# Antibody replacements against a Noviherbaspirillum HMA domain

The surface this antibody Fv covers on its target, an HMA domain-containing protein from Noviherbaspirillum, spans helices, neighbouring loops and a little of a strand. It mixes small hydrophobic side chains with charges of both signs.

Target sequence: MQTETLKINGMSSDACGENVKRALESLDGVASASVSVSCNKAVVQFDEQRLARPQLVAAIKQAGYGVVGVRAIDLSGSGGGSCCGGGCG

Starting design: VH: EVKLVESGGDLVKPGGSLKLSCAASGFDFRFYRMSWVRQTPDKRLEWVATIQAILNTTYYPDSVKGRFTISRDNAKNTLYLQMSSLKSEDTAMYYCARLMRGPYYGMDYWGQGTTVTVSS VL: DIELTQSPSSLTVTAGEKVTMSCKSSQSLYSSSFKKDYLTWYQQKPGQPPKLLIYWASTRHSGVPDRFTGSGSGRDFTLTISSVQAEDLAVYYCQNDYLGPETFGAGTKLELK

The two are predicted to dock like this:
């Protein structure tokens, strides 16, 4: 089980966030997807034997959003300096 | 409401070909994995093919691999099954099924089915 | 391939009785990544397509009555109907839906007296 944090551009509403969540959940091997519109990010837990980052990126692009070239933050400590001044609100 | 409608079932001779369609509505087809499952005359269920949502990766059991091709057209909300080199063992009711999004994996909606009969 | 063996193949009961049926797998259906058993139950009423009943061995799908209970883990799974009703006349199938090729059991046919 691996965690990836993906920075996403183009999410302007809660509906955008729900579409990103649906796209990630459509992948075989995703355990959970948490999307923050306000922090422009998604945190995904997945089976690394079935998925890797390229499939996560493809799902977000299919939903109509860009992925910033920032590598996933594999740290369990969410908000590790990349989101909303230390927290997502 | 979610609706899946299969079509294209027919009587064909061994060695023949047939293309099945499944029209999907009531949900965002782009984001769901889809499967074909068949029910043989003895009422046994057999998984036939799965296509992933985003990457369109396809999976088949050995019994149909190389003979059947699952595909999708998201613009038309349609799932397909191209069958070739048909055998009498392929005689069945063919169902189109939607898989729940991860991590659940169950087939939460099924169509009514379309009948394929392979007979000389 | 994972083989699922369902028993009994058929059973006849009176409405209101408790019914138990078995699904046994040739391999464990437990995913350590998800900490779930990927065994699914379907109900197929006469003239209808299969309907999702239970997933993750024991989780009822939305709208499924409380009288349906899935249990078991690893290789041995059970579907129990606590008080059978007339509308429960169906064939019940189990499925492996995560490990290896997806496979179905042969079904248990439930008939009412």
């Amino acid at each position: 089980m691996q965690t990836e944090t993906l920075k996403i551009n183009g999410m302007s509403s809660d509906a955008c966030g729900e579409n990103v969540k649906r796209a990630l959940e459509s992948l075989d091997g995703v355990a959970s997807a948490s999307v923050s519109v306000s922090c422009n990010k998604a945190v995904v837990q997945f089976d690394e034997q079935r998925l890797a980052r390229p499939q996560l990126v493809a799902a977000i692009k299919q939903a109509g959003y860009g992925v910033v070239g920032v590598r996933a933050i594999d740290l369990s400590g969410s908000g590790g300096g990349s989101c909303c001044g230390g927290g997502c609100g | 409401e979610v609706k899946l409608v299969e079509s294209g079932g027919d009587l064909v001779k061994p060695g023949g070909s047939l293309k099945l369609s499944c029209a999907a509505s009531g949900f965002d087809f782009r984001f769901y994995r889809m499967s074909w499952v068949r029910q043989t005359p003895d009422k046994r269920l057999e998984w036939v093919a799965t296509i992933q949502a985003i990457l369109n990766t396809t999976y088949y059991p050995d019994s149909v691999k190389g003979r059947f091709t699952i595909s999708r057209d998201n613009a038309k909300n349609t799932l397909y099954l191209q069958m070739s080199s048909l055998k009498s063992e392929d005689t069945a009711m063919y169902y189109c099924a939607r898989l729940m999004r991860g991590p659940y994996y169950g087939m939460d909606y099924w169509g009514q089915g379309t009948t394929v009969t392979v007979s000389s | 391939d994972i083989e699922l063996t369902q028993s009994p193949s058929s059973l006849t009961v009176t409405a209101g009785e408790k019914v138990t049926m078995s699904c046994k797998s040739s391999q464990s259906l437990y995913s350590s990544s998800f900490k779930k058993d990927y065994l699914t139950w379907y109900q197929q009423k006469p003239g209808q397509p299969p309907k999702l009943l239970i997933y993750w061995a024991s989780t009822r799908h939305s709208g499924v009555p409380d009288r349906f209970t899935g249990s078991g883990s690893g290789r041995d799974f059970t579907l129990t109907i606590s008080s059978v009703q007339a509308e429960d006349l169906a064939v019940y199938y189990c499925q492996n839906d995560y490990l290896g090729p997806e496979t179905f059991g042969a079904g248990t046919k439930l008939e009412l007296k």

Every structure and binding outcome here comes from computation, not from experiment. Binder residues carry H: for the heavy chain or L: for the light chain, and target residues have no prefix. Numbering is sequential along each chain. Each variant is built on and compared with the template, the best design so far.

## H:F31->M

Problem: What happens when methionine replaces an aromatic ring in CDR-H1?

Solution: The variant is predicted to bind much more weakly, so the template stays. H:F31 lies against helical R22 and A23, while the methionine variant has no reliable placement. A broad, rigid ring may suit this patch better than a flexible chain.

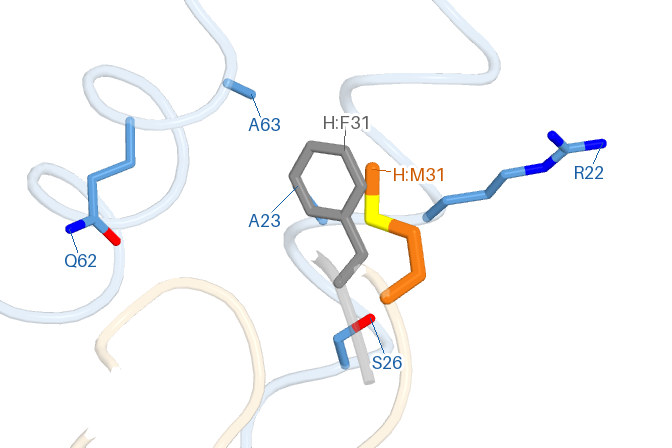
H:F31->M near R22, A23 and S26, with the old side chain gray, the new one orange and target residues blue. These views use one predicted model apiece and draw its polar contacts as dashes; the text goes by what most predictions agree on, which may be fewer bonds.

## H:L55->N

Problem: How does a polar amide fare in place of this CDR-H2 leucine?

Solution: Predicted binding is far weaker, and the replacement is dropped. H:L55 rests on Q55 and A58, but with asparagine the complex becomes uncertain. The amide is similar in size, which suggests that leucine's hydrophobicity matters.

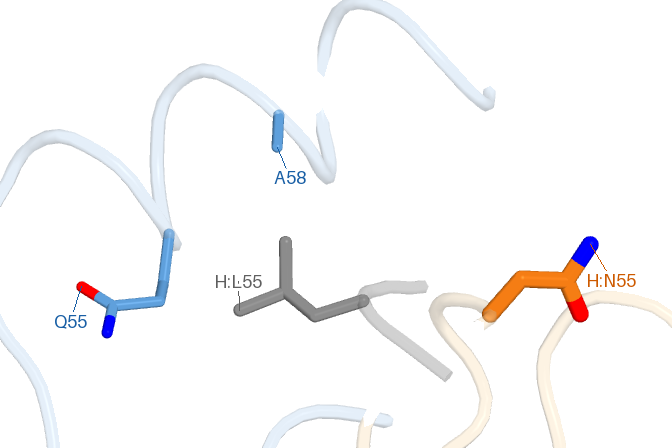
H:L55->N near Q55 and A58, overlaid on the earlier design's pose.

## H:I54->P and L:Y98->F

Problem: What follows from proline in CDR-H2 and one less hydroxyl in CDR-L3?

Solution: This pair is predicted to bind more weakly and is not kept. Proline retains isoleucine's contacts with A59 and Q62 and adds A23. Phenylalanine loses tyrosine's hydrogen bond to D47 and its backbone bond to R50, which it now only grazes. Elsewhere, H:F31 gains a backbone hydrogen bond to S26, and H:R101 loses its salt bridge with E25. The lost polar contacts may outweigh the gains, though neither replacement is isolated.

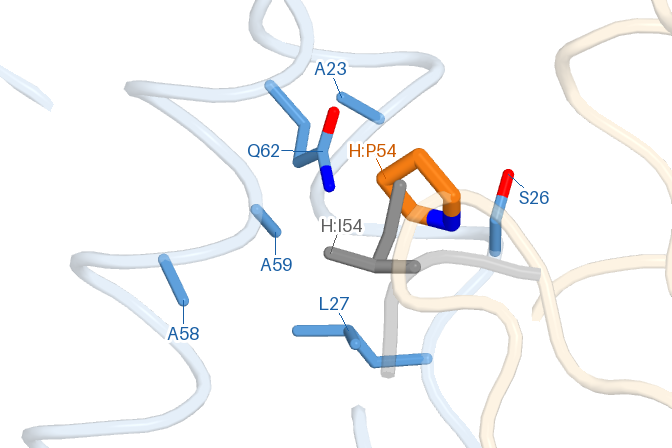
H:I54->P near A23, A59 and Q62.

## H:R101->K and H:Y105->H

Problem: How does CDR-H3 respond to two smaller side chains?

Solution: The variant is predicted to bind more tightly and becomes the template. Arginine forms a salt bridge with E25 but also crowds the like-charged R22, whereas lysine simply rests on E25 and S26. Histidine gives up tyrosine's hydrogen bonds to D28 and the G29 backbone, only brushing D28 and R50. Meanwhile, L:S33 gains packing and a backbone hydrogen bond at M1, and L:Y38 settles against R50. Reduced repulsion and these new contacts may explain the gain, which belongs to the pair.

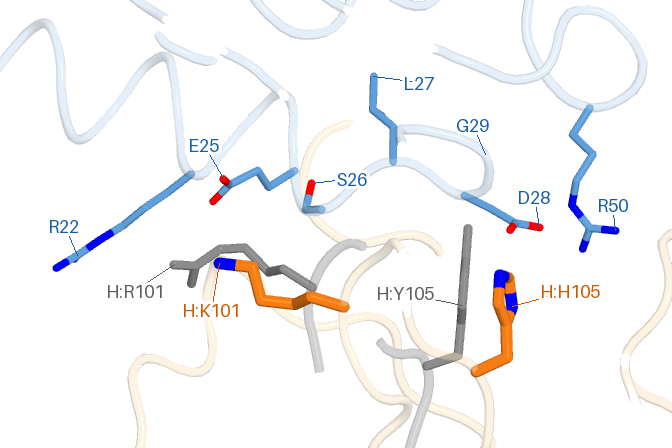
H:R101->K and H:Y105->H near R22, E25, S26, D28 and R50.

## H:P103->D and L:S33->D

Problem: What do aspartates do in CDR-H3 and CDR-L1?

Solution: Binding is predicted to be much weaker, leaving the template unchanged. H:P103 skims V30 and A31, and L:S33 hydrogen-bonds to D47 and the M1 backbone. The variant yields no dependable complex. Repulsion from D47 or the loss of proline's rigidity could be responsible.

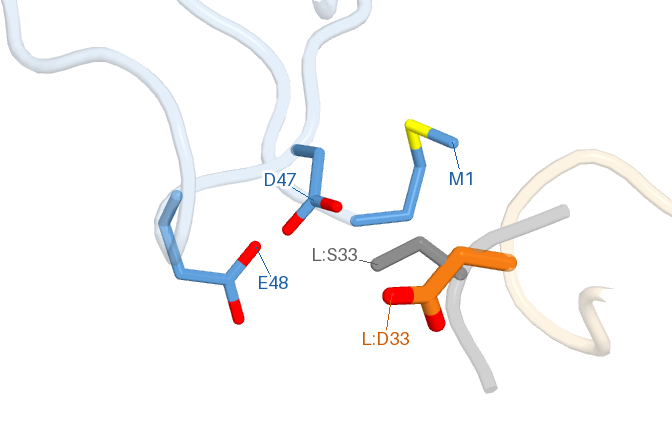
L:S33->D near M1, D47 and E48.

## H:N56->S and L:L99->E

Problem: What comes of serine in CDR-H2 with glutamate in CDR-L3?

Solution: The pair is predicted to bind far more weakly and is discarded. Neither residue at H:56 makes lasting contact with the target. L:L99 packs against R50, but glutamate fails to engage it despite the opposite charge. Lost packing is a plausible cause, even though H:H105 gains a hydrogen bond to D28 and L:Y98 a backbone bond to R50.

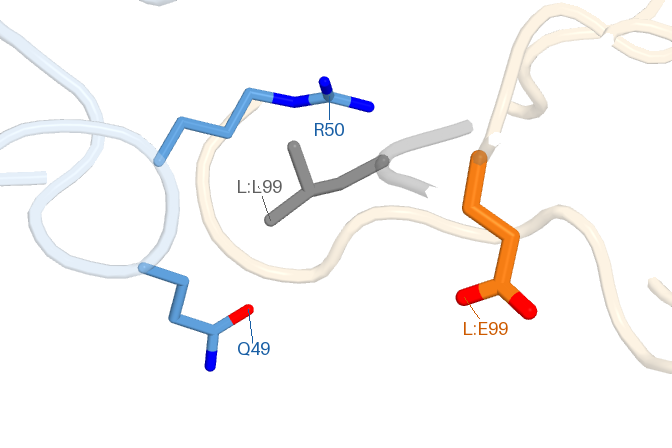
L:L99->E near Q49 and R50.

## H:L55->F

Problem: How does a larger hydrophobic residue compare with leucine in CDR-H2?

Solution: The variant is expected to bind much more weakly, so leucine stays. In this template it nestles among L27, Q55, A58 and A59. Phenylalanine leaves the binding arrangement unresolved, suggesting that the site demands shape as well as hydrophobicity.

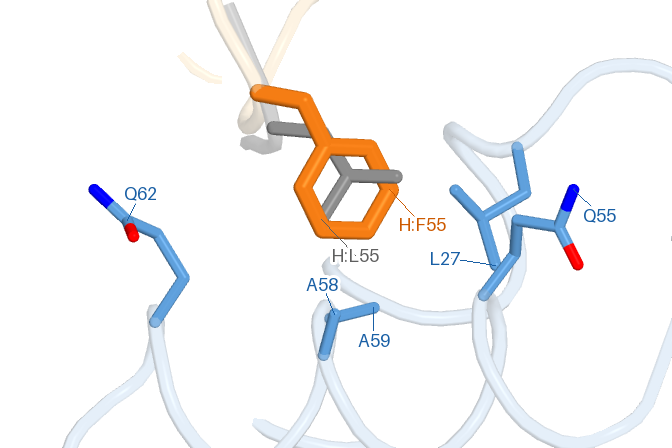
H:L55->F near L27, Q55, A58 and A59.

## H:A53->F and L:F34->Y

Problem: What results from enlarging side chains in CDR-H2 and CDR-L1?

Solution: Predicted binding weakens sharply, and neither replacement is kept. H:A53 just reaches S26, while L:F34 covers M1, G29 and A31. The variant cannot be placed with confidence. The added ring may lack room, or the hydroxyl may be unwelcome on a largely nonpolar patch.

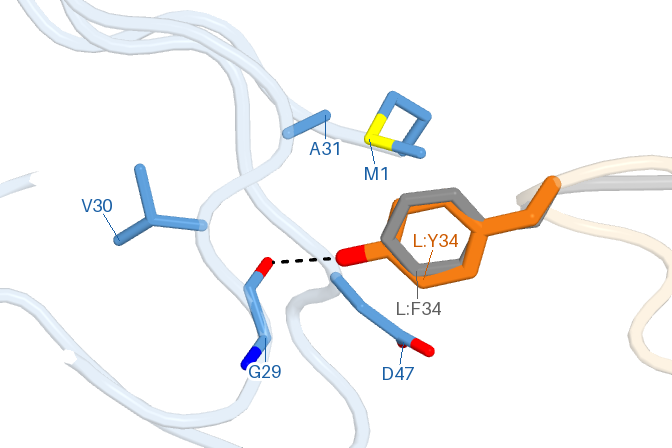
L:F34->Y near M1, G29 and A31.

## H:A53->G and L:Y38->D

Problem: What is the effect of glycine in CDR-H2 with aspartate in CDR-L1?

Solution: This variant is predicted to bind far more weakly, and the template stands. Glycine loses alanine's faint contact with S26. Aspartate trades tyrosine's packing on R50 for a salt bridge, and L:L99 also loses its packing there. The charge pair apparently cannot make up for these losses, although glycine may share the blame.

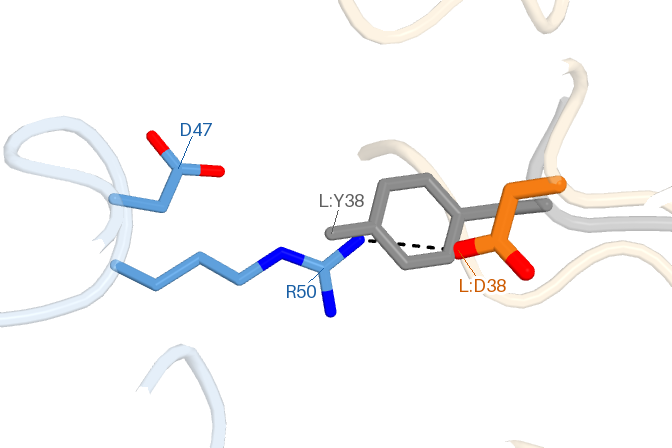
L:Y38->D near D47 and R50.

## H:D28->S and L:D97->E

Problem: What happens when aspartates become serine in CDR-H1 and glutamate in CDR-L3?

Solution: Tighter binding is predicted, making this the new template. At H:28, a salt bridge with R22 becomes a hydrogen bond. At L:97, the backbone hydrogen bond to R50 persists. These contacts do not explain the gain, and neither replacement can be credited alone.

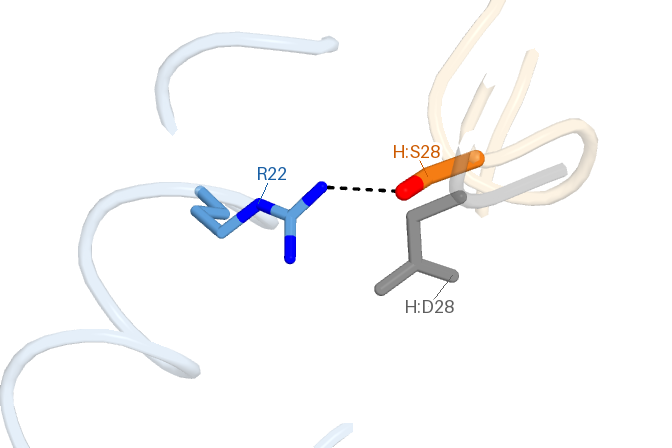
H:D28->S beside R22.

## H:I54->R and H:L55->M

Problem: How do two long, flexible side chains fare in CDR-H2?

Solution: The variant is predicted to bind much more weakly and is set aside. H:I54 contacts A23, A59 and Q62, and H:L55 contacts L27, Q55, A58 and A59. With both replaced, no convincing complex emerges. Arginine's charge probably suits this alanine-rich surface poorly, and methionine may not reproduce leucine's fit.

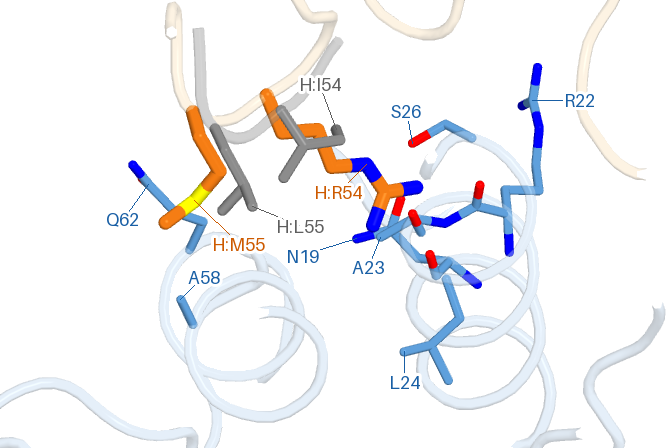
H:I54->R and H:L55->M near A23, A58 and Q62, overlaid on the earlier design's pose.

## H:G102->N

Problem: What does adding a side chain to this CDR-H3 glycine do?

Solution: Computed binding is far weaker, so glycine remains. It makes only glancing contact with E25 and V30, yet asparagine leaves the complex in doubt. The loop may need glycine's small size or backbone freedom.

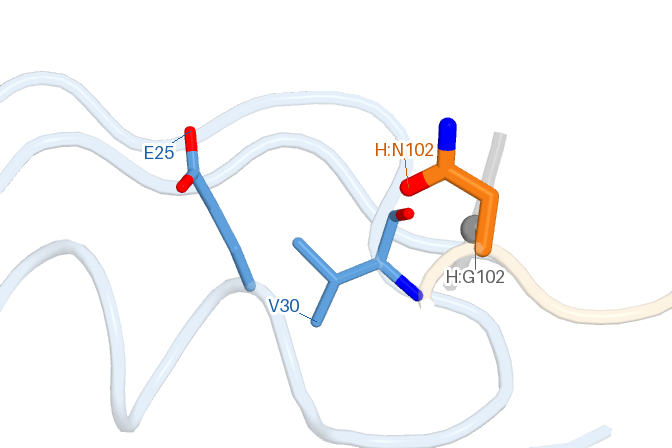
H:G102->N near E25 and V30, overlaid on the earlier design's pose.

## H:L55->P

Problem: How does proline compare with the CDR-H2 leucine?

Solution: It is predicted to bind much more weakly and is not adopted. Leucine's packing on L27, Q55, A58 and A59 gives way to an uncertain placement. Proline has a shorter reach and constrains the backbone, again suggesting a need for leucine's shape.

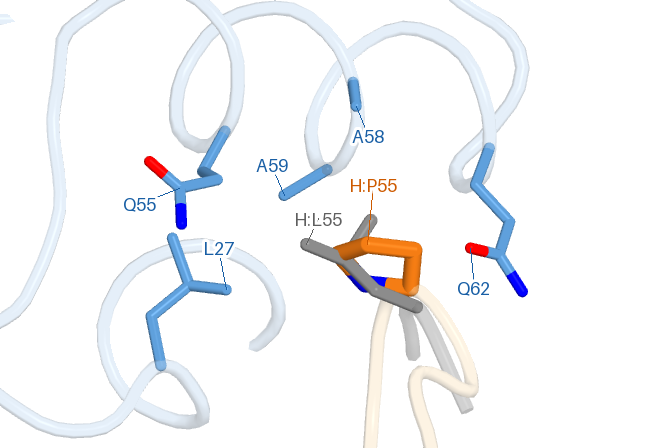
H:L55->P near L27, Q55, A58 and A59.

## H:K101->F

Problem: What happens when an aromatic ring replaces a positive charge in CDR-H3?

Solution: The variant is predicted to bind more tightly and takes over as the template. In the preceding template, lysine's charge sits close to R22. Phenylalanine instead packs across R22, E25 and S26, and H:F31 gains a backbone hydrogen bond to S26. A neutral ring probably avoids repulsion while covering the nonpolar stretches of these side chains.

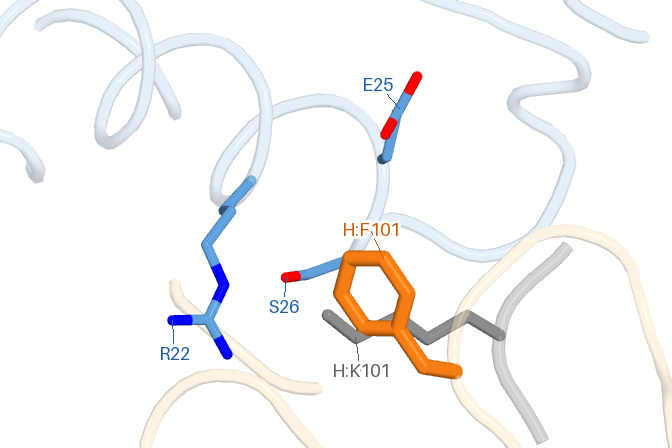
H:K101->F near R22, E25 and S26.

## H:L99->D

Problem: What does aspartate do at the base of CDR-H3?

Solution: Predicted binding is much weaker, and the template is retained. H:L99, distinct from the light chain's L:L99, has no persistent target contact, yet the variant has no trustworthy placement. Contacts cannot explain this, but the leucine may support the loop from within.

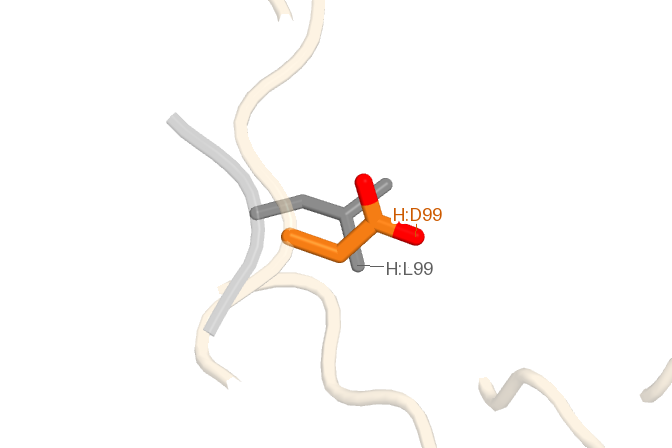
H:L99->D overlaid on the earlier design's pose, with no target residue near enough to draw.

## H:F31->L and H:G102->I

Problem: How do branched hydrophobic residues fare in CDR-H1 and CDR-H3?

Solution: The pair is expected to bind far more weakly and is dropped. H:F31 packs on R22 and A23 and forms a backbone hydrogen bond with S26, while H:G102 grazes E25. The variant's arrangement is unreliable. Either replacement could be responsible, since earlier single variants suggest that both the ring and the glycine matter.

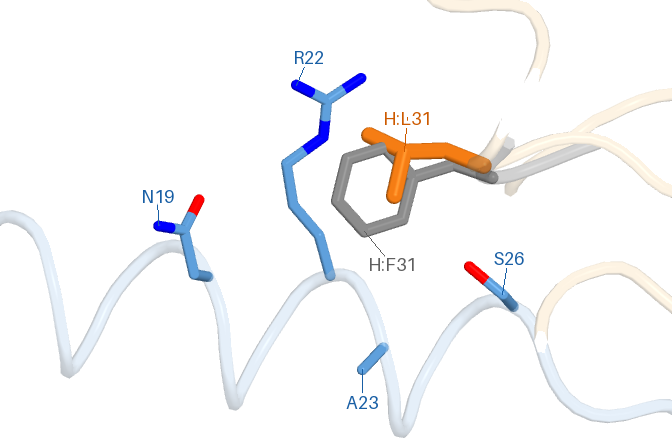
H:F31->L near R22, A23 and S26, overlaid on the earlier design's pose.

## L:Y38->G and L:Y98->H

Problem: What follows when two light-chain tyrosines become glycine and histidine?

Solution: Much weaker binding is predicted, so both tyrosines stay. Glycine loses the packing of L:Y38 on R50. Histidine forms a backbone hydrogen bond with R50, which L:Y98 only brushes, but L:E97 loses its own bond to R50 and L:L99 leaves Q49 and R50. The cluster around this arginine appears to come apart.

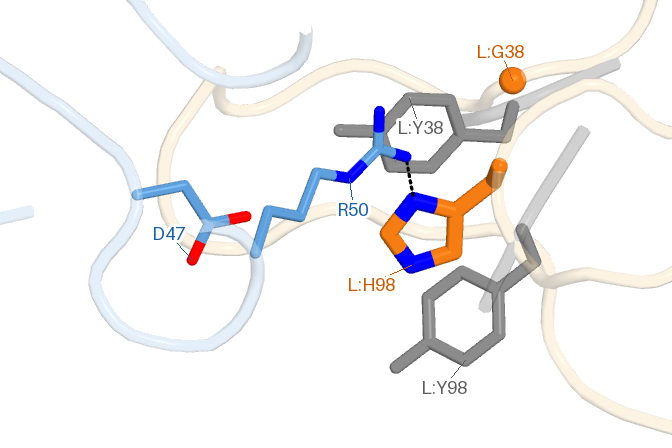
L:Y38->G and L:Y98->H near D47 and R50.

## H:L99->D and L:S33->P

Problem: What comes of pairing the CDR-H3 aspartate with proline in CDR-L1?

Solution: The variant is predicted to bind far more weakly and is not kept. H:L99 has no stable target contact, whereas L:S33 packs against and hydrogen-bonds to M1 and D47. The variant gives no credible complex. Proline lacks serine's hydroxyl, but H:L99->D alone causes a large predicted loss, so proline's share is unknown.

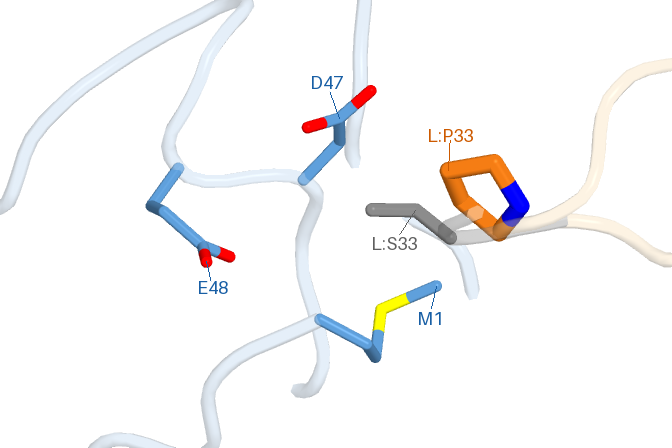
L:S33->P near M1, D47 and E48.

## The resulting design

The best design is the template made by H:K101->F. Relative to the start, it carries H:D28->S, H:R101->F, H:Y105->H and L:D97->E. It is predicted to bind much more tightly than the starting design, with a confidently modelled interface.

Final design: VH: EVKLVESGGDLVKPGGSLKLSCAASGFSFRFYRMSWVRQTPDKRLEWVATIQAILNTTYYPDSVKGRFTISRDNAKNTLYLQMSSLKSEDTAMYYCARLMFGPYHGMDYWGQGTTVTVSS VL: DIELTQSPSSLTVTAGEKVTMSCKSSQSLYSSSFKKDYLTWYQQKPGQPPKLLIYWASTRHSGVPDRFTGSGSGRDFTLTISSVQAEDLAVYYCQNEYLGPETFGAGTKLELK

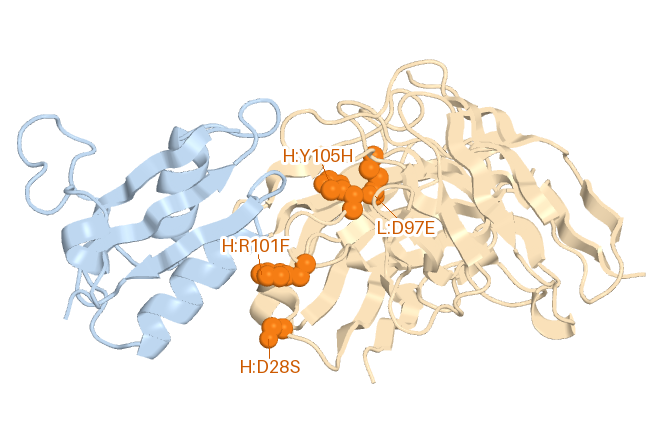
The final complex, with the target pale blue, the binder pale orange and side chains that differ from the start as orange spheres.

## What this target wants

On the helices, the predictions favor well-fitted hydrophobic side chains: aromatic H:F31 and H:F101 over R22, A23, E25 and S26, H:I54 on A23 and A59, and leucine specifically at H:55 among L27, Q55, A58 and A59.

On the loops, the favored design combines polar bonds with packing. H:R33 forms a salt bridge with target D28, and H:H105 hydrogen-bonds to it. The small, polar L:S33 bonds to M1 and D47, beside the ring of L:F34. R50 is held by packing from L:Y38 and L:L99 and by the backbone of L:E97.

The predictions argue against a positive charge at H:101 beside R22, and against variants that trade packing on R50 for acidic side chains. They also favor keeping H:G102 and H:L99, which seem to matter despite making little or no contact with the target.